Target, a tail assembly chaperone from Pseudonocardiaceae: MTQPNKARLKLETLRAPIVEAAHRIEFQLAGEVFSLPPVELWPDEALEAMPKAGDEPDIRNMVTVARHVLGDDYPRFRNAGGRAMDVFLVLAHLAEDQGVTPGE

Starting minibinder: SEEAEERLRELLEKRRRTIAAMIVAFFFAGYLSQEIKNAEGGDEASTIRAYYKGFRREYDKAAKRLEEVEKEIEEAQ

A model of the two together, with the target as the first chain:
């Protein structure tokens, strides 16, 4: 008797269209090109560094997020004069272009 | 099932938009927090504080929504 094919949600199957549709965001600083992953592909460490609900948002959280989001590019980004707020400026600009607003 | 897959895709899209809203609110709150410190109690400080509080509220709302969405994703799997 063949084992019945149990329908099970496979995360890889659900992620594939997101990964194929997701585009890295490129920006330039001091003549150097950098890129950021779309939020769907952020490492867990970046999301964990975001302030929890009720906690005061702190620039130090931005630094930790920027390090994880840029990954191996972070030292080069800092050497080009980049700061964590610059990463968030790029991310916020793109979110606003996509129609995401934090409310009025 | 097809219904379960559609539900999970909807939840993943809601997660993406919620994180984006957190990013925007976080950026503006962080930026305005620095402007409040630089203003040192000038007339513009009260207006800046009002905007800051608004972005703080929007951040907290989105962060709570993210927690709910992540629980729903776990339950849908």
């Amino acid at each position: 008797m063949t084992q019945p094919n149990k329908a099970r949600l496979k995360l890889e199957t659900l992620r594939a269209p997101i990964v194929e549709a997701a585009h890295r965001i490129e920006f330039q600083l001091a003549g150097e090109v950098f890129s950021l992953p779309p939020v769907e592909l952020w490492p867990d460490e970046a999301l964990e560094a975001m302030p929890k609900a009720g906690d005061e948002p702190d620039i130090r959280n931005m630094v930790t997020v920027a390090r994880h989001v840029l990954g191996d590019d972070y030292p080069r980004f800092r050497n080009a004069g980049g700061r964590a707020m610059d990463v968030f400026l790029v991310l916020a600009h793109l979110a606003e272009d996509q129609g995401v607003t934090p409310g009025e | 099932s097809e219904e379960a897959e559609e539900r999970l895709r909807e939840l993943l899209e809601k997660r993406r938009r919620t994180i984006a809203a957190m990013i925007v609110a976080f950026f503006f709150a962080g930026y305005l927090s620095q402007e409040i410190k630089n203003a040192e109690g000038g007339d513009e400080a009260s207006t800046i504080r009002a905007y800051y509080k608004g972005f703080r509220r929007e951040y907290d709302k989105a962060a709570k929504r993210l927690e709910e969405v992540e629980k729903e994703i776990e339950e849908a799997q």

All structures and outcomes described here are computed predictions, and none has been measured in an experiment.

## Round 1: L12A+Y31W

In the binder's first helix, L12 rests against target I18, and Y31 grazes target M85. Introduced into the starting design, L12A+Y31W produces a large loss in predicted binding. The variant cannot be placed reliably on the target, so its contacts are unknown. A lost hydrophobic contact or a poorly accommodated indole ring could be responsible. The starting design remains the parent.

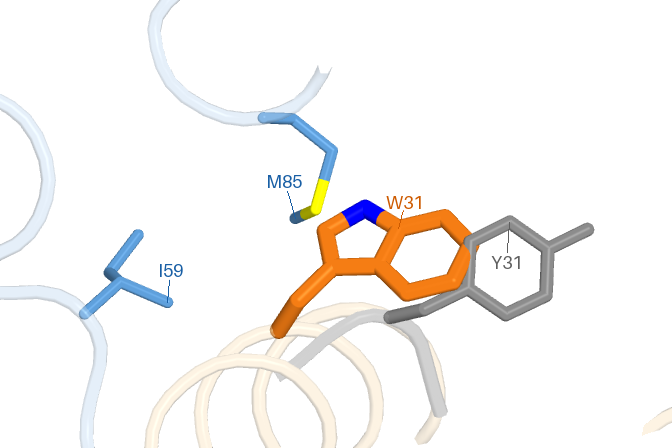
Binder Y31W near target I59 and M85, with the old side chain in gray, the new one in orange and target residues in blue. Each close-up shows one of several predicted models, with close polar atoms joined by dashes; the discussion ignores those that don't recur across predictions.

## Round 2: R16A+I23V

Binder R16 lies against target E40, forming a salt bridge with it and a hydrogen bond to target Q98, while binder I23 sits among target W42, F88 and L91. In the R16A+I23V variant, the modelled association is much weaker than in the parent, which is kept. A16 still touches E40 but makes neither polar interaction, and V23 keeps the same partners with one carbon fewer. Shortening either side chain may leave the interface less well filled.

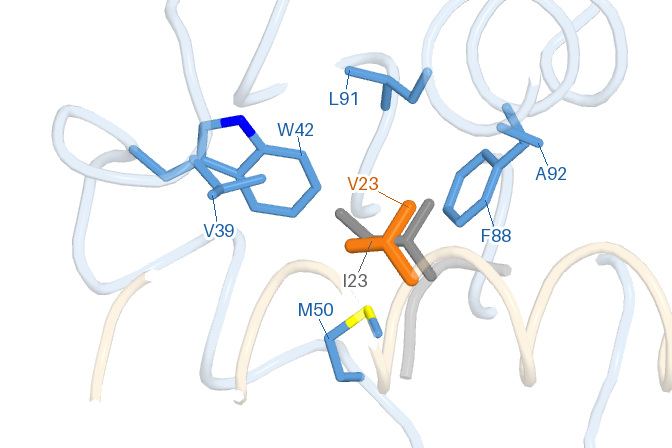
Binder I23V among target V39, W42, M50, F88, L91 and A92.

## Round 3: F27Y+Y52R

Binder F27 contacts target M85, F88, L89 and A92, and Y52, in the binder's second helix, hydrogen-bonds to target E56. With F27Y+Y52R, binding is expected to increase relative to the parent. Y27 keeps the same hydrophobic neighbors, as suits a ring that has gained only a hydroxyl, while R52 makes no persistent target contact. These contacts do not explain the gain, and neither mutation can be credited alone. Both are carried forward in the new parent.

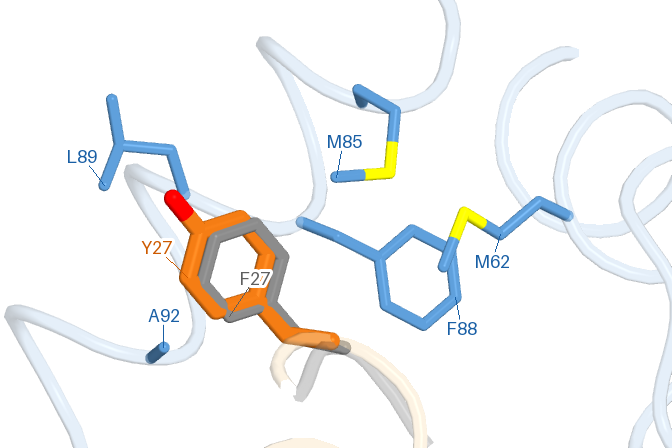
Binder F27Y beside target M62, M85, F88, L89 and A92.

## Round 4: I19M+A63M

Binder I19, in the first helix, meets target V39 and L47, and A63, in the second, meets target A53. The predicted binding outlook for I19M+A63M is strongly negative, and the parent stands. M19 retains V39 but loses L47, while M63 reaches target K52 as well as A53. Binder F26 also parts from target D58, and binder K64 from A53. Flexible methionine may fit position 19 less snugly than branched isoleucine, or bulk at 63 may displace the target loop.

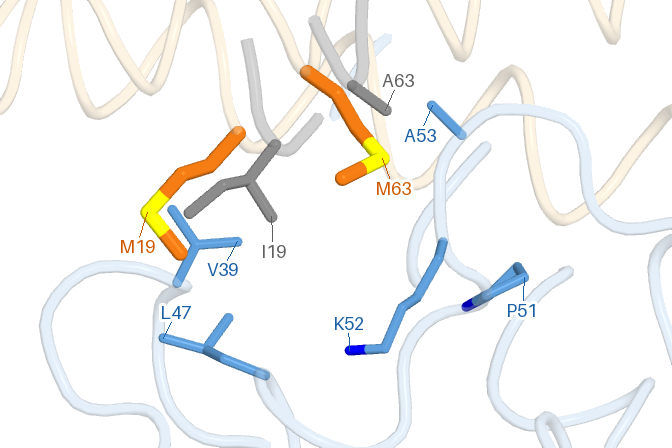
Binder I19M and A63M with target V39, L47, P51, K52 and A53.

## Round 5: S1E+E67Y

The binder's N-terminal S1 has no lasting target contact, and E67, in its second helix, only brushes target A53. As far as predicted binding goes, S1E+E67Y is highly detrimental, and neither mutation is kept. E1 lightly touches target A7, and Y67 has no stable partner. Binder R56 gains hydrogen bonds to the backbone of target G54 and D55, while binder F26 loses target D58. These modest shifts do not account for so large a loss.

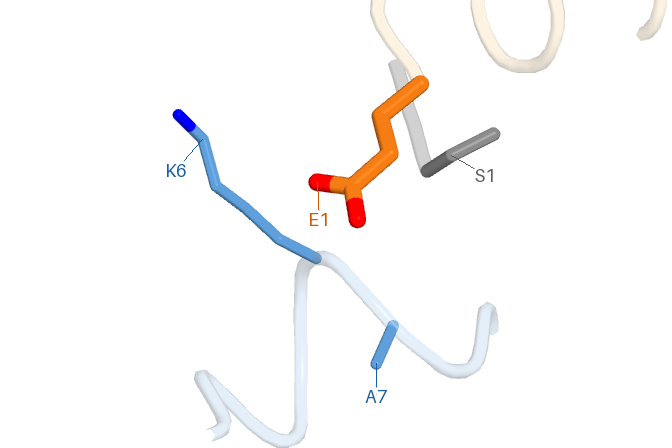
Binder S1E near target K6 and A7.

## Round 6: E5P+Y31W

Binder E5, early in the first helix, lies against target L14, and binder Y31 is in marginal contact with target M85. All told, the E5P+Y31W variant is predicted to bind far more weakly than the parent and is dropped. No dependable bound arrangement emerges. Proline lacks a backbone amide hydrogen and may disturb the helix. However, Y31W also appears in round 1 with the same result, which casts suspicion on tryptophan without isolating it.

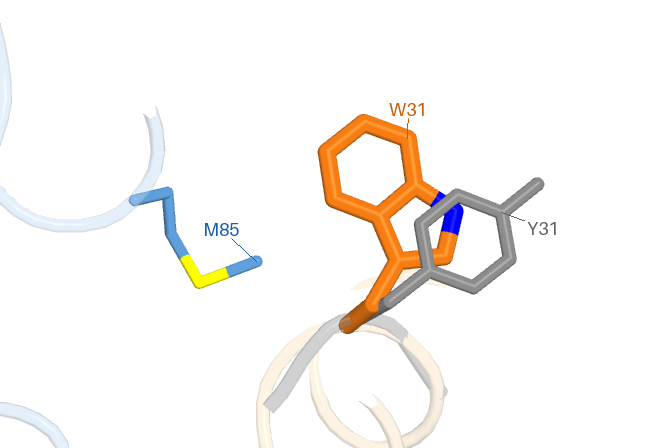
Binder Y31W near target M85, with the variant superimposed on the parent's pose.

## Round 7: L12W

In the current parent, binder L12 makes only glancing contact with target I18. Introducing L12W produces a loss in computed binding, so leucine stays. W12 holds no steady contact with the target. The broad, rigid indole presumably cannot settle beside I18 as the smaller leucine does, so its added hydrophobic surface goes unused.

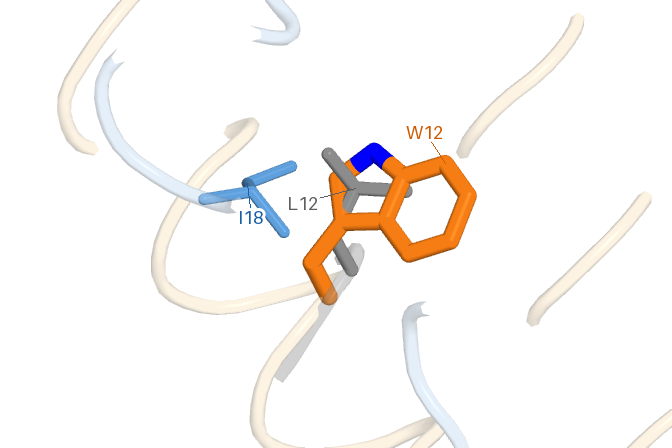
Binder L12W near target I18.

## Round 8: F26Y+Y27L

Binder F26 is surrounded by target M50, P51, P57, D58, N61, M62 and F88, and its neighbor Y27 covers target M85, F88, L89 and A92. In the F26Y+Y27L variant, predicted binding is far weaker than in the parent, which is retained. The variant has no well-defined position on the target. A hydroxyl at 26 may be costly to bury in a largely nonpolar pocket, and leucine at 27 may cover less surface than a ring. Either could underlie the loss.

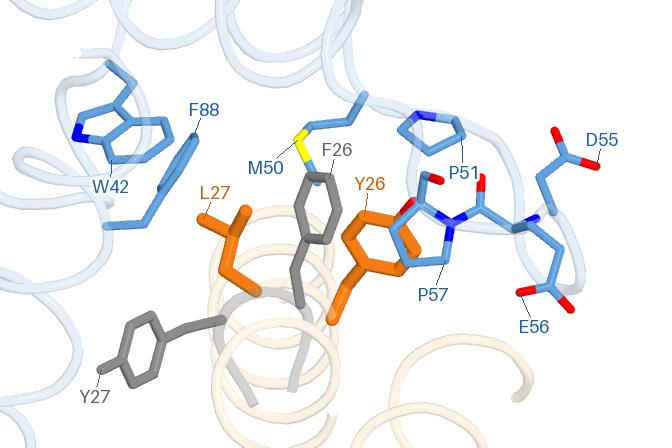
Binder F26Y and Y27L with target W42, M50, P51, D55, E56, P57 and F88.

## Round 9: A20E

Binder A20, midway along the first helix, touches target V100. With A20E, binding is expected to stay level with the parent, and the mutation is not adopted. E20 rests against target A95 instead. Trading one small contact for another suggests that this position has room for a longer, charged side chain but gains nothing from it.

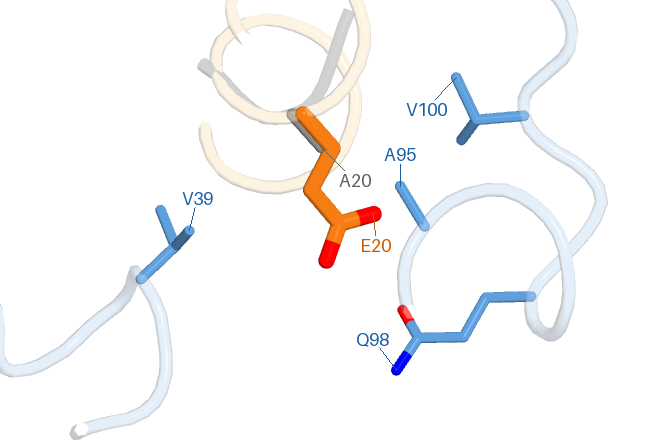
Binder A20E near target V39, A95, Q98 and V100.

## Round 10: G30M

Binder G30, about one helical turn beyond F26 and Y27, scarcely reaches target M62 and M85. The predicted binding outlook for G30M is positive. M30 packs against both methionines and extends to target P57, D58 and I59, although binder F26 gives up D58 and binder K64 gives up target A53. The flexible nonpolar side chain probably fills space that glycine leaves empty, and replacing glycine may also steady the helix. G30M joins F27Y+Y52R in the new parent.

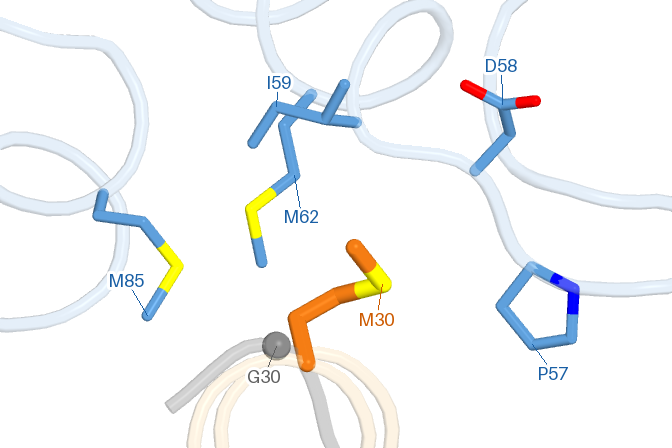
Binder G30M among target P57, D58, I59, M62 and M85.

## Round 11: E5Q+R16K

Binder E5 now lies against target K10, while binder R16 has its salt bridge to target E40 and hydrogen bond to target Q98. As far as modelled binding goes, E5Q+R16K is neutral, and the parent is unchanged. Q5 shifts to target L14. K16 keeps the salt bridge and touches target V39 but loses the bond to Q98. Lysine, also long and positive, appears to be an adequate substitute for arginine.

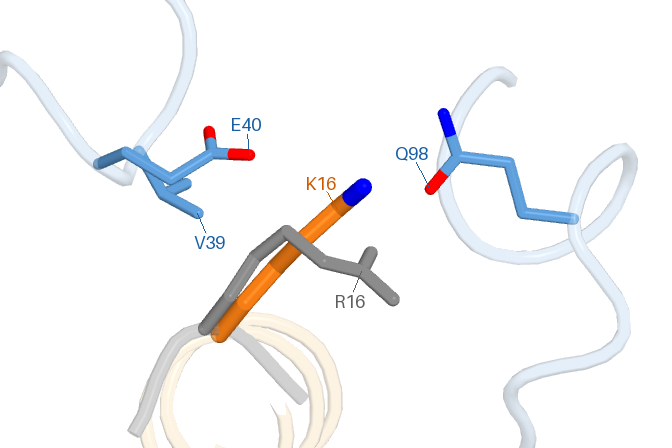
Binder R16K with target V39, E40 and Q98.

## Round 12: A63K+A76M

Binder A63 sits against target A53, whereas A76, near the binder's C terminus, has no regular target contact. Overall, the A63K+A76M variant is predicted to bind much more weakly than the parent and is discarded. Its placement is too uncertain for contacts to be assigned. Crowding of the target loop by K63 is plausible and would agree with round 4, but an effect of M76 cannot be excluded.

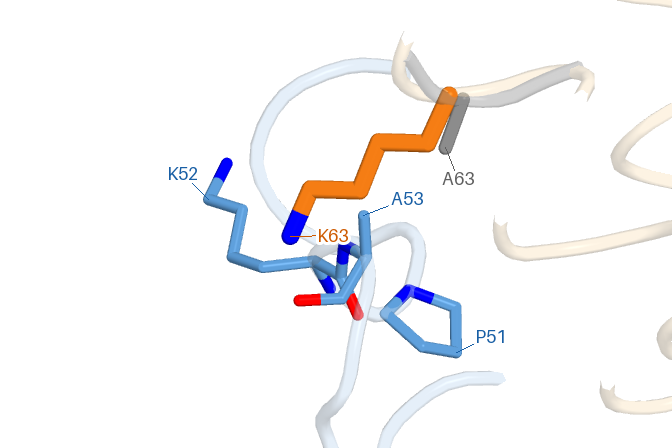
Binder A63K near target P51, K52 and A53, with the variant superimposed on the parent's pose.

## Round 13: M22R+A63F

Binder M22 leans on target M50, and binder A63 on target A53. Introduced into the parent, M22R+A63F produces a loss in predicted binding and is not carried forward. R22 still meets M50, and F63 touches target K52 as well as A53. A charge beside nonpolar M50 may be unfavorable, or the ring may crowd the loop. Methionine, lysine and phenylalanine at 63 all accompany losses, though always alongside another mutation.

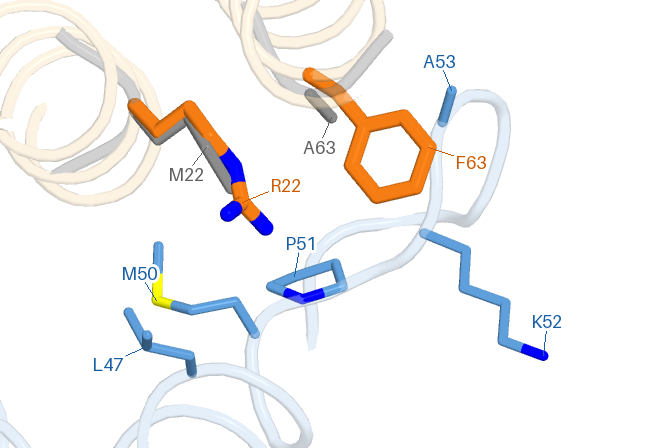
Binder M22R and A63F with target L47, M50, P51, K52 and A53.

## Round 14: T18S+Q34I

In the binder's first helix, T18 has no consistent target partner, and Q34 just reaches target M85. In the T18S+Q34I variant, computed binding is about as strong as in the parent, which is kept. S18 remains out of contact and I34 only skims M85, suggesting that both positions are peripheral. The salt bridge from binder R16 to target E40 disappears without evident cost, so its loss alone may not explain round 2.

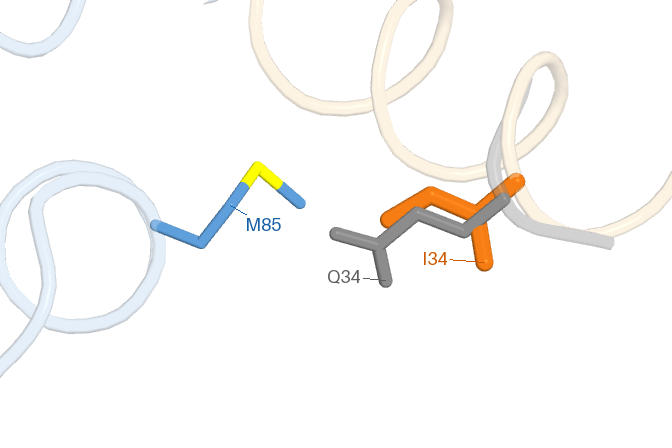
Binder Q34I near target M85.

## Round 15: R16K

Binder R16, which pairs with target E40 and hydrogen-bonds to target Q98, is here mutated alone. With R16K, binding is expected to remain level with the parent, and arginine is retained. K16 preserves the packing and salt bridge with E40 but not the bond to Q98. As in round 11, that hydrogen bond seems dispensable when a long, basic side chain remains.

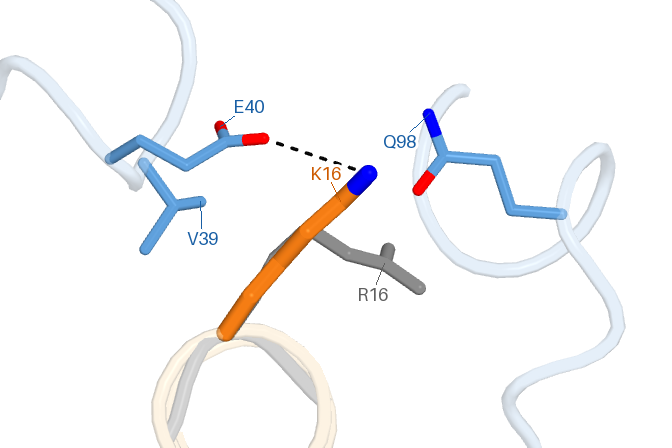
Binder R16K beside target V39, E40 and Q98.

## Round 16: A4V

Binder A4, near the start of the first helix, makes faint contact with target K10. The predicted binding outlook for A4V is neutral, so alanine stays. V4 has no sustained target contact, while binder K64 regains target A53 elsewhere. The added methyl groups probably sit too far toward the interface edge to bury useful surface.

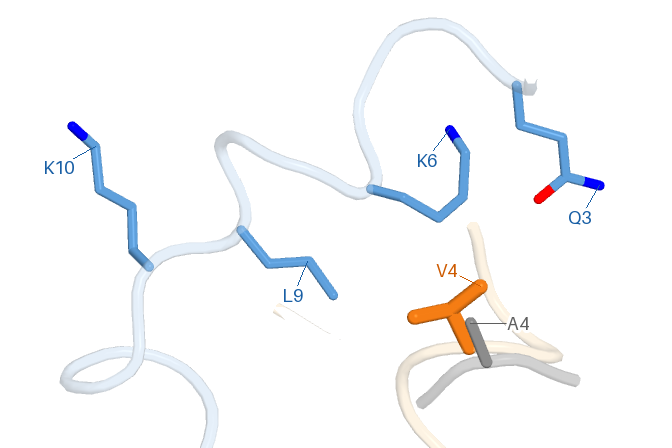
Binder A4V near target Q3, K6, L9 and K10.

## Round 17: E5K+A20D

Binder E5 rests against target K10, and binder A20 now grazes target A95. As far as predicted binding goes, E5K+A20D is neutral, and the parent is kept. K5 makes no stable target contact, whereas D20 sits more closely against A95. Opposing effects could cancel, but together with rounds 9 and 11 the result suggests that both positions tolerate a range of polar side chains.

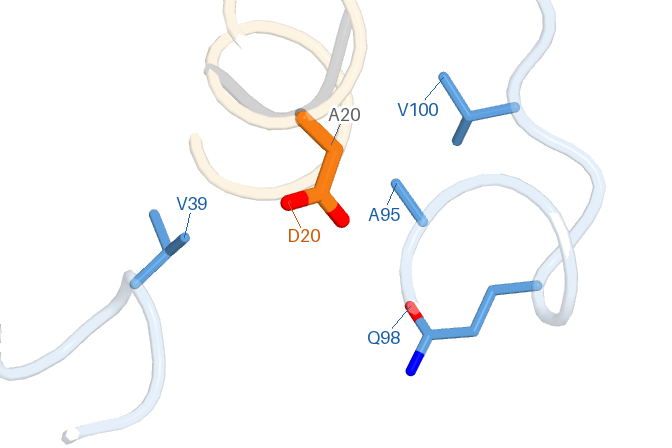
Binder A20D near target V39, A95, Q98 and V100.

## Resulting design and target preferences

The best design carries F27Y+G30M+Y52R and is predicted to bind far better than the starting design, with a confidently modelled interface.

Its sequence is: SEEAEERLRELLEKRRRTIAAMIVAFYFAMYLSQEIKNAEGGDEASTIRAYRKGFRREYDKAAKRLEEVEKEIEEAQ

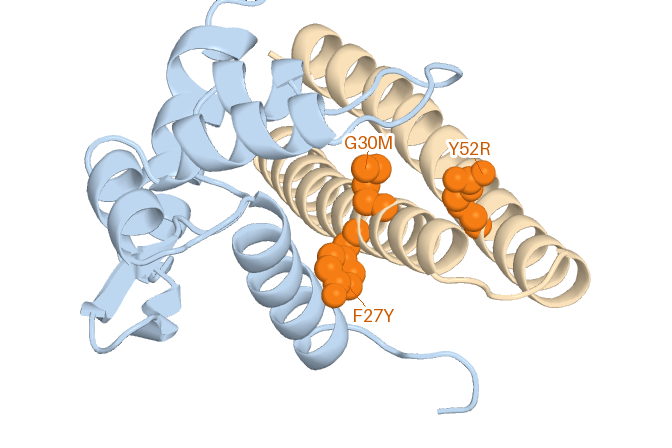
The whole final complex, with the target in pale blue, the binder in pale orange and side chains that differ from the start as orange spheres.

The predictions favor a continuous hydrophobic face on the binder's first helix. At its center, F26 occupies the pocket lined by target M50, P51, P57, N61, M62 and F88, and Y27 covers target M85, F88, L89 and A92. Binder M30 extends this face to target P57, D58 and I59 and is the only gain traced to a single mutation. The favored design also keeps nonpolar binder side chains nearby: I19 against target V39 and L47, M22 against target M50, I23 against target W42, F88 and L91, and V24 against target A92.

Around this core, the predictions favor a long, basic residue at binder position 16, either arginine or lysine, facing target E40. The second helix holds the target loop through a salt bridge from binder R56 to target E56 and hydrogen bonds from binder Y59 and D60 to the backbone of target P51 and G54, respectively. A small alanine at binder position 63 appears best suited to target A53. Binder positions 4, 5, 18, 20 and 34 accept some substitutions without predicted benefit.

The predictions disfavor tryptophan at binder position 12. With less certainty, because these mutations occur only in pairs, they also argue against bulk at 63, tryptophan at 31, proline at 5, shortening 16 and 23 together, and the combinations F26Y+Y27L and S1E+E67Y.